# Side-chain swaps in an antibody Fv directed at SAR1A

The target was the GTP-binding protein SAR1A from Pentapetalae.

Target sequence (residues cited without a prefix): MKVDAVVYLVDSCDKERFAESKKELDALLSDEALTNVPFLILGNKIDISYAASEDKLRYSLGLTNFTTGKGKVNLADSNVRPLEVFMCSIVRKMGYGDGFKWLSQYIK

Starting Fv (heavy chain H: and light chain L:, each numbered sequentially): VH: EVQLVESGGGLVQPGGSLRLSCAASGYTFSDYYINWVRQAPGKGLEWVGRIGTKYDFIQYSGKFKGRFTISADTSKNTAYLQMNSLRAEDTAVYYCARSSIDNPGVFEVWGQGTLVTVSS VL: DIQMTQSPSSLSASVGDRVTITCRSSQSRLQFNGKKYLEWYQQKPGKAPKLLIYKASNLQSGVPSRFSGSGSGTDFTLTISSLQPEDFATYYCFQVTPISSTFGQGTKVEIK

Predicted starting complex, target first:
Amino acid sequence: MKVDAVVYLVDSCDKERFAESKKELDALLSDEALTNVPFLILGNKIDISYAASEDKLRYSLGLTNFTTGKGKVNLADSNVRPLEVFMCSIVRKMGYGDGFKWLSQYIK
Amino acid sequence: EVQLVESGGGLVQPGGSLRLSCAASGYTFSDYYINWVRQAPGKGLEWVGRIGTKYDFIQYSGKFKGRFTISADTSKNTAYLQMNSLRAEDTAVYYCARSSIDNPGVFEVWGQGTLVTVSS
Amino acid sequence: DIQMTQSPSSLSASVGDRVTITCRSSQSRLQFNGKKYLEWYQQKPGKAPKLLIYKASNLQSGVPSRFSGSGSGTDFTLTISSLQPEDFATYYCFQVTPISSTFGQGTKVEIK
């Protein structure tokens, strides 16, 4: 079975779990079956006032300098694997639409 | 002037514990990572881990499997390396080194190193 | 874990020689944004390492122009265009990815 993309959901309010979330994400990033697969990271629960910012989530997941940008990345260069962070609220139906729109650029 | 000074090295028996300190000065502590790097006598450099205090980030080399713990006290501009269950192969000079968040592998400033000797 | 393999492990050279040291990463697909997070360090006995090259090809301030770096993907090179007496040292590459940070095993450059 071939995987087309990874969508990784993080509770932006549960800051004590960020280290565990990073450990799990690192395992996915190192998985040989996923080496050519784009990664969409969703920071959920932005409707809650104490939710972590995008900057804090990027930093806590160790992604600050490793994301590929919210614009289009040319996949003809096989050395680039798309990875980005989008903040969202599933309860308020906000933000994940932009994330999936970004991701759809890389799914055929 | 940006400075890093390690301390806390010394002689310890196998199975023992030791805490190293990296005292930082001359910059805003939370704007940068502190990295721990060690070098056994006659051997190469080995990255141990890093800490960033802006948002409480710690990353470890998988090699050390929880025997080492990195922490910091931002009120003292000091990072720590707690080493437990020490073994002879942990004998090394331990350095701390600063890197920017944007360039995490660019170690512009190093301490002088502190020697840890694990011996019966 | 990612491994960084340097070649050669040691070399002997004369003042004025061109020296080339290579560094190979065991995994290339952890460089997501096309940026080359690879550094070169010089270390002399009893001293802390000194940064020479950052992001594969950028010369650190104060480092002589005879040092240069190149490469991408899994293969990187440090070149010393004309070896000087003060260049006899051990050289290390260092790579950062989202999941790891790893030094190469080192290359010792000795006077012939």

Nothing was measured at the bench; all structures and outcomes were computed predictions.

## The heavy-chain loops around Tyr59

Design 1 combined H:Tyr33 to Pro, H:Phe57 to His and H:Ile101 to Met. The tyrosine had grazed Tyr59, the phenylalanine had covered Lys22, Tyr59, Ser60 and Gly62, and the isoleucine had touched Tyr59, Thr64 and Asn65. The prediction was much weaker binding than for the starting Fv, which remained the parent. H:His57 missed Gly62 and H:Met101 kept only a backbone hydrogen bond to Asn65, suggesting a cost from lost packing.

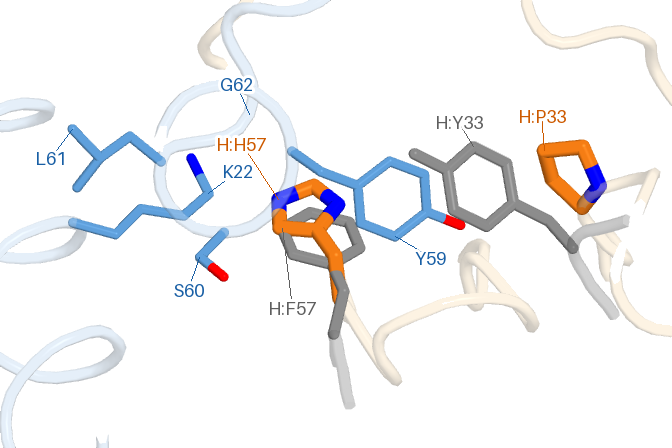
H:Phe57 to His and H:Tyr33 to Pro near Lys22, Tyr59 and Gly62, with old side chains gray, new ones orange and target residues blue. In every panel, a dashed line is a polar contact in that particular model; the discussion ignores those that don't recur across predictions.

Design 2 carried H:Gly52 to Asn, H:Phe57 to Gln and H:Pro104 to Ile. The glycine had brushed Tyr59, where the phenylalanine also rested, while the proline had no stable partner. These swaps strongly disfavored predicted binding. No reliable complex emerged to show why.

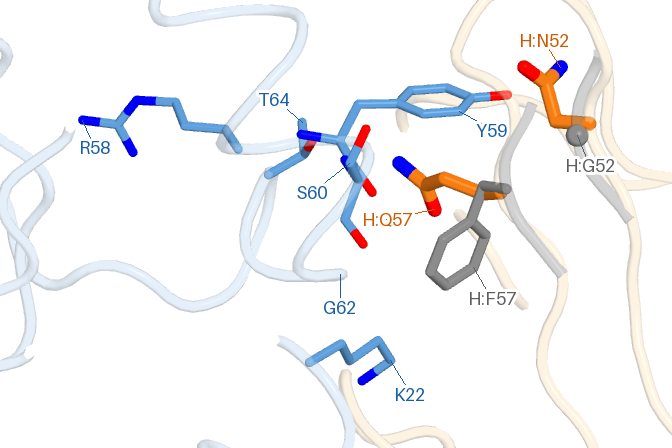
H:Phe57 to Gln and H:Gly52 to Asn, overlaid on the parent's pose near Lys22 and Tyr59.

## The light-chain loops and flanking contacts

Design 3 made the swaps H:Gly52 to Ala, H:Asp102 to His and L:Arg29 to Val. The aspartate had skimmed Asn65, and the arginine had hydrogen-bonded to Asn36 and the Ser78 backbone. This variant was expected to bind less tightly than the parent. H:Ala52 met Tyr59, but L:Val29 found no steady partner and H:Lys54 lost its salt bridge to Asp55, so polar losses probably outweighed the added packing.

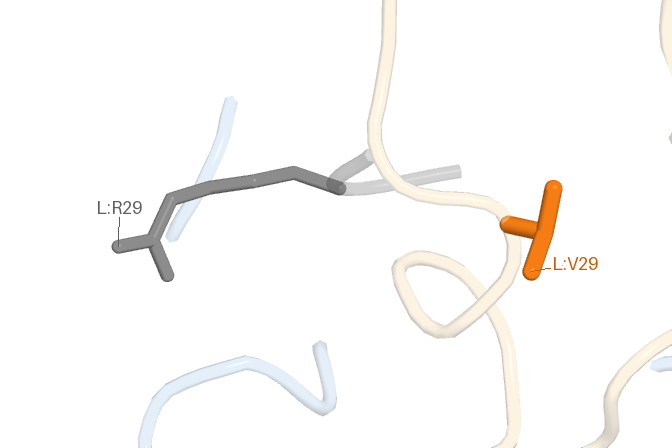
L:Arg29 to Val, with the parent overlaid on the new pose and no target residue near enough to draw.

Design 4 joined H:Phe57 to Lys with L:Phe32 to Val and L:Ile99 to Val. L:Phe32 had rested against Leu29, Phe66, Arg81 and Leu83, and L:Ile99 against Asp26, Leu29 and Ser30. Binding was predicted to weaken. The Fv adopted a different pose, with H:Lys57 beside Ile46, Asp47 and Ile48, perhaps because several hydrophobic anchors were diminished together.

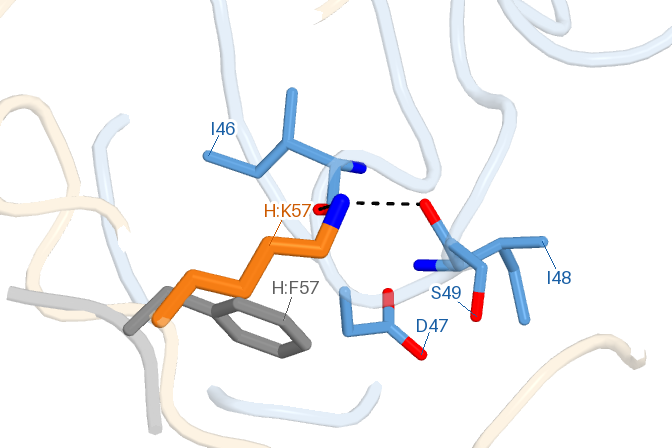
H:Phe57 to Lys near Ile46, Asp47 and Ile48, with the parent overlaid on the new pose.

Design 5 revisited those light-chain sites with L:Phe32 to Tyr and L:Ile99 to Lys, adding L:Thr97 to Met at a marginal contact with Phe66. The combination heavily disfavored modelled binding. The Fv could not be placed with confidence, leaving the cause unresolved.

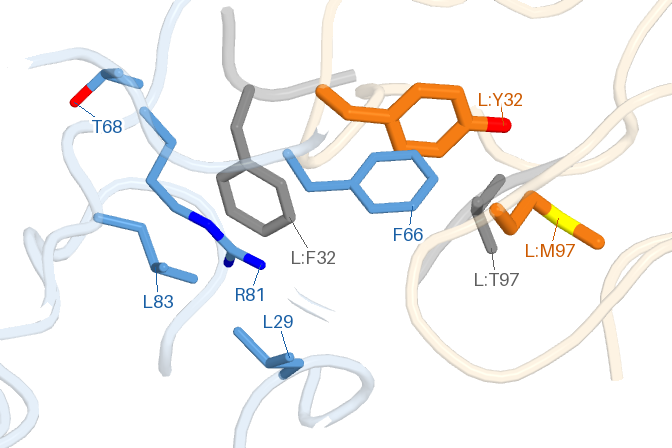
L:Phe32 to Tyr and L:Thr97 to Met, overlaid on the parent's pose near Leu29, Phe66 and Leu83.

Design 6 comprised H:Tyr55 to Lys, L:Leu30 to Phe and L:Pro98 to Val. The tyrosine had lain against Asp55, Lys56 and Tyr59, hydrogen-bonding to Asp55. The leucine had no steady contact, and the proline had touched Lys22 and Phe66. Predicted binding was about as tight as the parent's. H:Lys55 and H:Lys54 disengaged, but H:Asp56 paired with Lys56, L:Phe30 reached Ser30, and L:Val98 met Leu29 and Phe66, so gains may have offset losses.

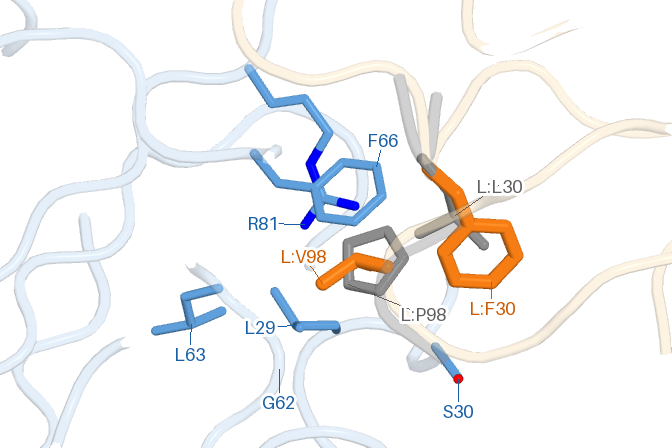
L:Pro98 to Val and L:Leu30 to Phe near Leu29, Ser30 and Phe66.

Design 7 made one swap, L:Phe32 to Ile, at the patch formed by Leu29, Phe66, Arg81 and Leu83. Binding was predicted to strengthen, and this design became the parent. The isoleucine exchanged Leu29 for Thr67, and L:Asn33 gained a hydrogen bond to the Thr67 backbone. A more compact hydrophobic side chain may have let the loop settle better.

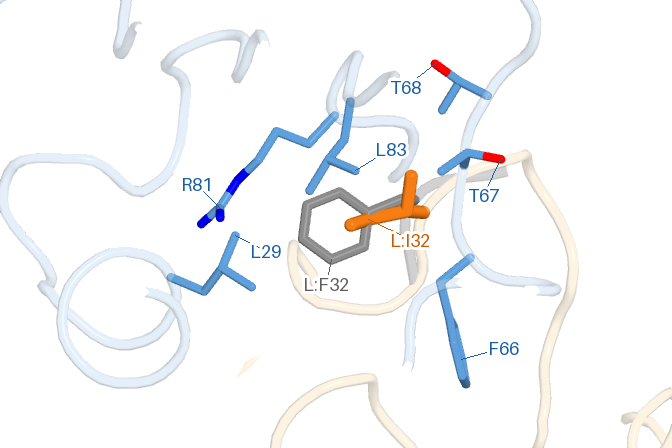
L:Phe32 to Ile among Phe66, Thr67, Arg81 and Leu83.

## The Asp55–Ser60 helix and its surroundings

Design 8 introduced H:Tyr55 to Lys, H:Asp56 to Gln and L:Ile99 to His. The aspartate had lightly touched Tyr59 and Ser60, next to the tyrosine's site, and the isoleucine had contacted Asp26, Leu29 and Ser30. Together the swaps greatly disfavored computed binding. Without a dependable pose, none could be singled out.

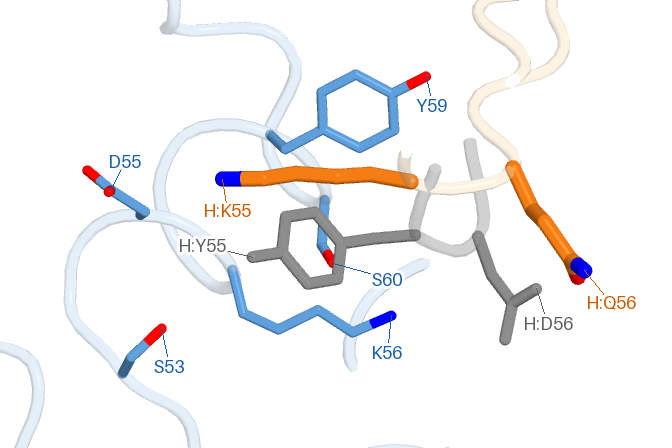
H:Tyr55 to Lys and H:Asp56 to Gln near Asp55, Lys56 and Tyr59.

Design 9 replaced residues that all contacted Tyr59: H:Gly52 to Trp, H:Tyr55 to His and H:Ile101 to Gln. The variant was expected to bind far less tightly. H:Trp52 and H:His55 still touched Tyr59, but H:Thr53 and H:Lys54 lost their backbone hydrogen bonds to it, and the Asp55 salt bridge broke. The tryptophan's bulk may have displaced the loop.

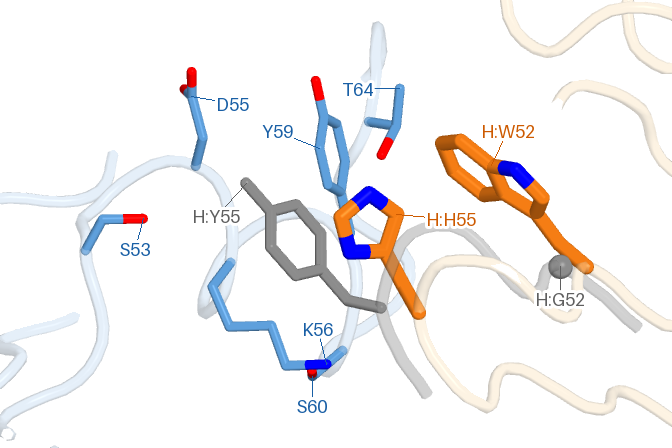
H:Tyr55 to His and H:Gly52 to Trp near Asp55, Lys56 and Tyr59.

Design 10, H:Tyr55 to Phe, removed the hydroxyl from a residue hydrogen-bonded to Asp55. Predicted binding was essentially unchanged, and the parent was kept. The ring still covered Asp55, Lys56 and Tyr59, and the backbone bonded to Ser60, suggesting that the hydroxyl was dispensable.

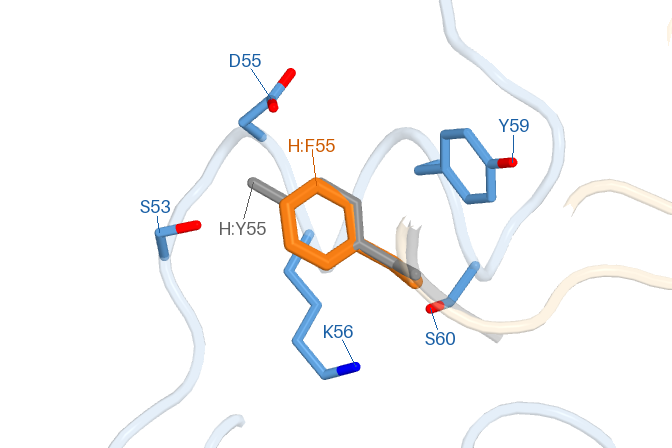
H:Tyr55 to Phe beside Asp55, Lys56, Tyr59 and Ser60.

Design 11, H:Phe57 to Trp, enlarged the ring lying across Lys22, Tyr59, Ser60 and Gly62. This swap sharply disfavored modelled binding. The Gly62 contact disappeared, as did hydrogen bonds from H:Thr53 and H:Lys54 to Tyr59 and from H:Asp102 to Asn65. The indole was probably too large to fit without shifting its neighbors.

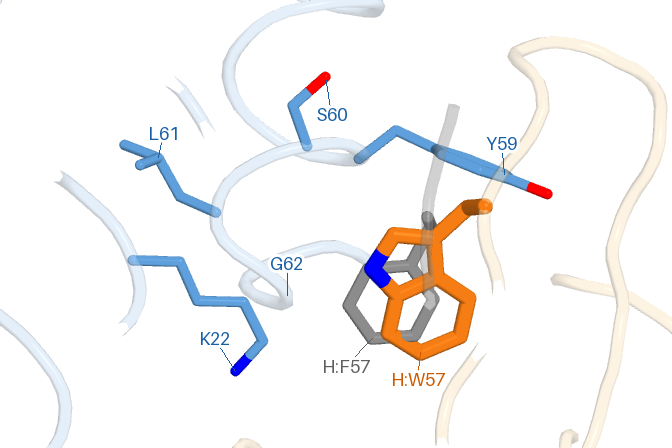
H:Phe57 to Trp near Lys22, Tyr59, Ser60 and Gly62.

Design 12, H:Ile101 to Leu, altered a side chain resting on Tyr59 and Thr64. Taken alone, it was predicted to loosen binding. Leucine kept the backbone bond to Asn65 but missed Thr64, while H:Thr53 and H:Lys54 lost polar contacts with the helix. Moving the branch point may have changed how the heavy chain sat against Tyr59.

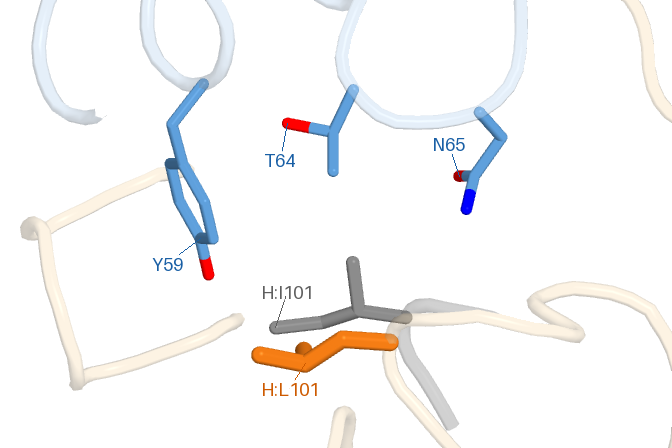
H:Ile101 to Leu near Tyr59, Thr64 and Asn65.

Design 13 combined H:Tyr55 to Asp and H:Asp56 to Trp, both facing the helix, with L:Arg29 to Tyr, where arginine had engaged Thr35, Asn36 and Ser78. The prediction was far weaker binding. No trustworthy pose was obtained, so repulsion between the new carboxylate and the target's Asp55 remained conjecture.

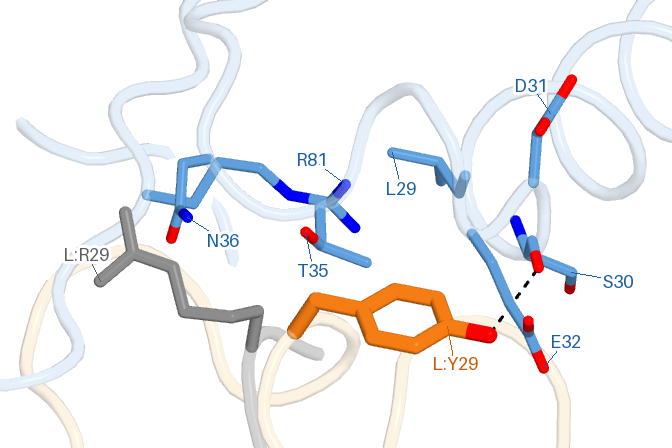
L:Arg29 to Tyr near Thr35, Asn36 and Arg81.

Design 14 placed H:Tyr55 to Phe and H:Asp56 to Pro at the same helix, with L:Ile99 to Val opposite Asp26, Leu29 and Ser30. These swaps favored predicted binding, and all passed into the new parent. H:Phe55 retained the ring contacts, the H:Pro56 backbone hydrogen-bonded to Ser60, and L:Val99 kept Asp26 and Leu29. Because the phenylalanine swap alone had been neutral, the gain probably required one or both of the others, with proline possibly stiffening the loop.

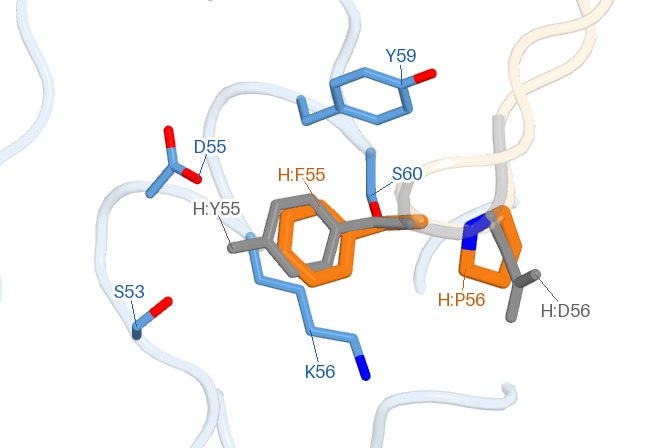
H:Tyr55 to Phe and H:Asp56 to Pro near Asp55, Tyr59 and Ser60.

Design 15, H:Phe55 to Met, removed the ring covering Asp55, Lys56 and Tyr59. This variant was expected to bind less tightly than its parent. Methionine missed Asp55, and the backbone bonds from H:Thr53 and H:Lys54 to Tyr59 vanished. A flat ring seemingly supported the loop better than a flexible chain, although design 6 suggested that other swaps could offset its loss.

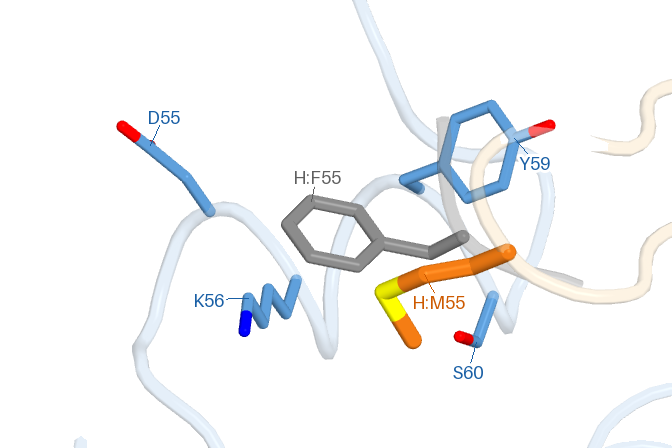
H:Phe55 to Met near Asp55, Lys56 and Tyr59.

## The surface around Gly62 and Phe66

Design 16, H:Pro104 to Phe, changed a residue with no lasting target contact. Computed binding stayed about the same, and the parent was retained. The ring reached Gly62 and Phe66, and H:Asp102 took over the backbone bond to Asn65. However, H:Ile101 let go of the target, which plausibly cancelled the gain.

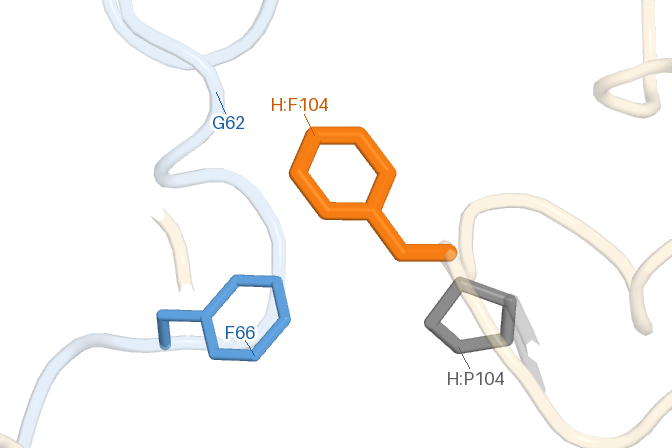
H:Pro104 to Phe beside Gly62 and Phe66.

Design 17 repeated H:Pro104 to Phe alongside H:Ile58 to Tyr and L:Pro98 to Val. The isoleucine had grazed Lys22, while L:Pro98 had touched Phe66 and bonded to Lys22 through its backbone. The combination favored modelled binding and became the parent. H:Tyr58 remained peripheral, H:Phe104 covered Gly62 and Phe66, and L:Val98 met Leu29 and Phe66. Enclosing Phe66 from both chains may have helped, although no swap could be credited individually.

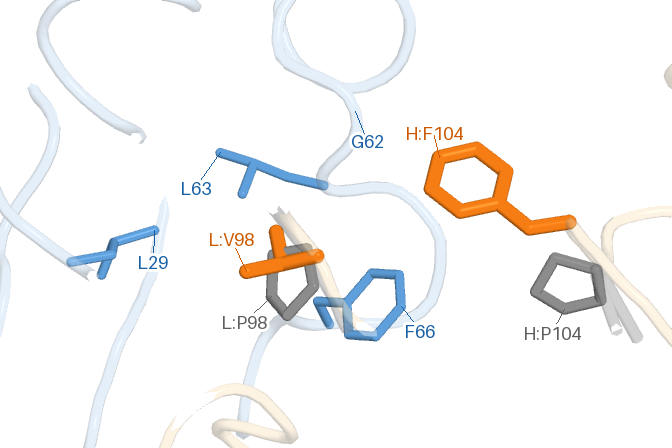
L:Pro98 to Val and H:Pro104 to Phe near Leu29, Gly62 and Phe66.

Design 18 paired H:Asp102 to Glu with the reversions L:Ile32 to Phe and L:Val98 to Pro. The aspartate and isoleucine had made backbone hydrogen bonds to Asn65 and Arg81, respectively, and the valine had touched Leu29 and Phe66. The variant was predicted to bind less tightly and was set aside. L:Pro98 regained Lys22, but both earlier hydrogen bonds were lost and L:Arg29 released Arg81, which probably contributed.

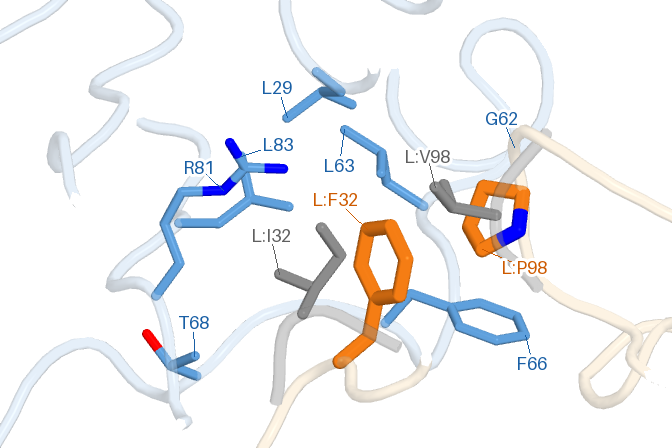
L:Val98 to Pro and L:Ile32 to Phe near Leu29, Phe66 and Arg81.

## The complete interface

Design 17 was the best overall, with a confidently modelled interface and far better predicted binding than the starting Fv. It had acquired H:Phe55, H:Pro56, H:Tyr58, H:Phe104, L:Ile32, L:Val98 and L:Val99.

Final sequence: VH: EVQLVESGGGLVQPGGSLRLSCAASGYTFSDYYINWVRQAPGKGLEWVGRIGTKFPFYQYSGKFKGRFTISADTSKNTAYLQMNSLRAEDTAVYYCARSSIDNFGVFEVWGQGTLVTVSS VL: DIQMTQSPSSLSASVGDRVTITCRSSQSRLQINGKKYLEWYQQKPGKAPKLLIYKASNLQSGVPSRFSGSGSGTDFTLTISSLQPEDFATYYCFQVTVVSSTFGQGTKVEIK

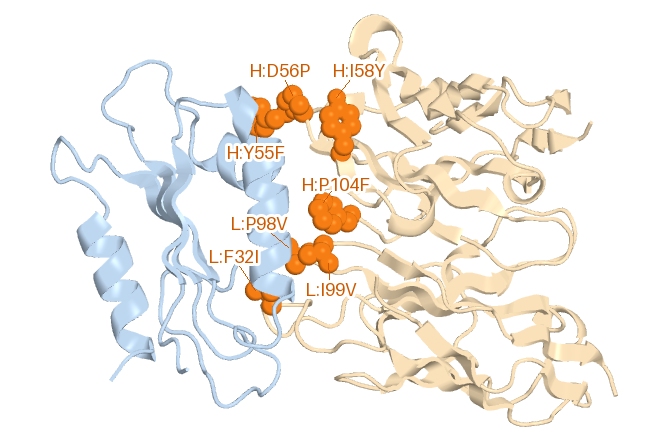
The final complex, with the target pale blue, the binder pale orange and side chains differing from the start as orange spheres.

The predictions favored a binder anchored around the target's Tyr59 and Phe66. At Tyr59, this meant phenylalanine at H:57, phenylalanine or tyrosine at H:55, and a loop that preserved the backbone bonds of H:Thr53 and H:Lys54 and the latter's salt bridge to Asp55. At Phe66, isoleucine was preferred over phenylalanine at L:32, while hydrophobic H:Phe104 and L:Val98 were favored as part of a combination, as were H:Pro56 and L:Val99 elsewhere. L:Arg29, L:Asn33 and L:Tyr37 supplied the surrounding hydrogen bonds.

The clearest swaps to avoid, each predicted to weaken binding alone, were tryptophan at H:57, methionine at H:55 and leucine at H:101. Polar residues at H:57 or L:99 and replacements of H:Gly52 or L:Arg29 were also disfavored, although they were tested only alongside other swaps.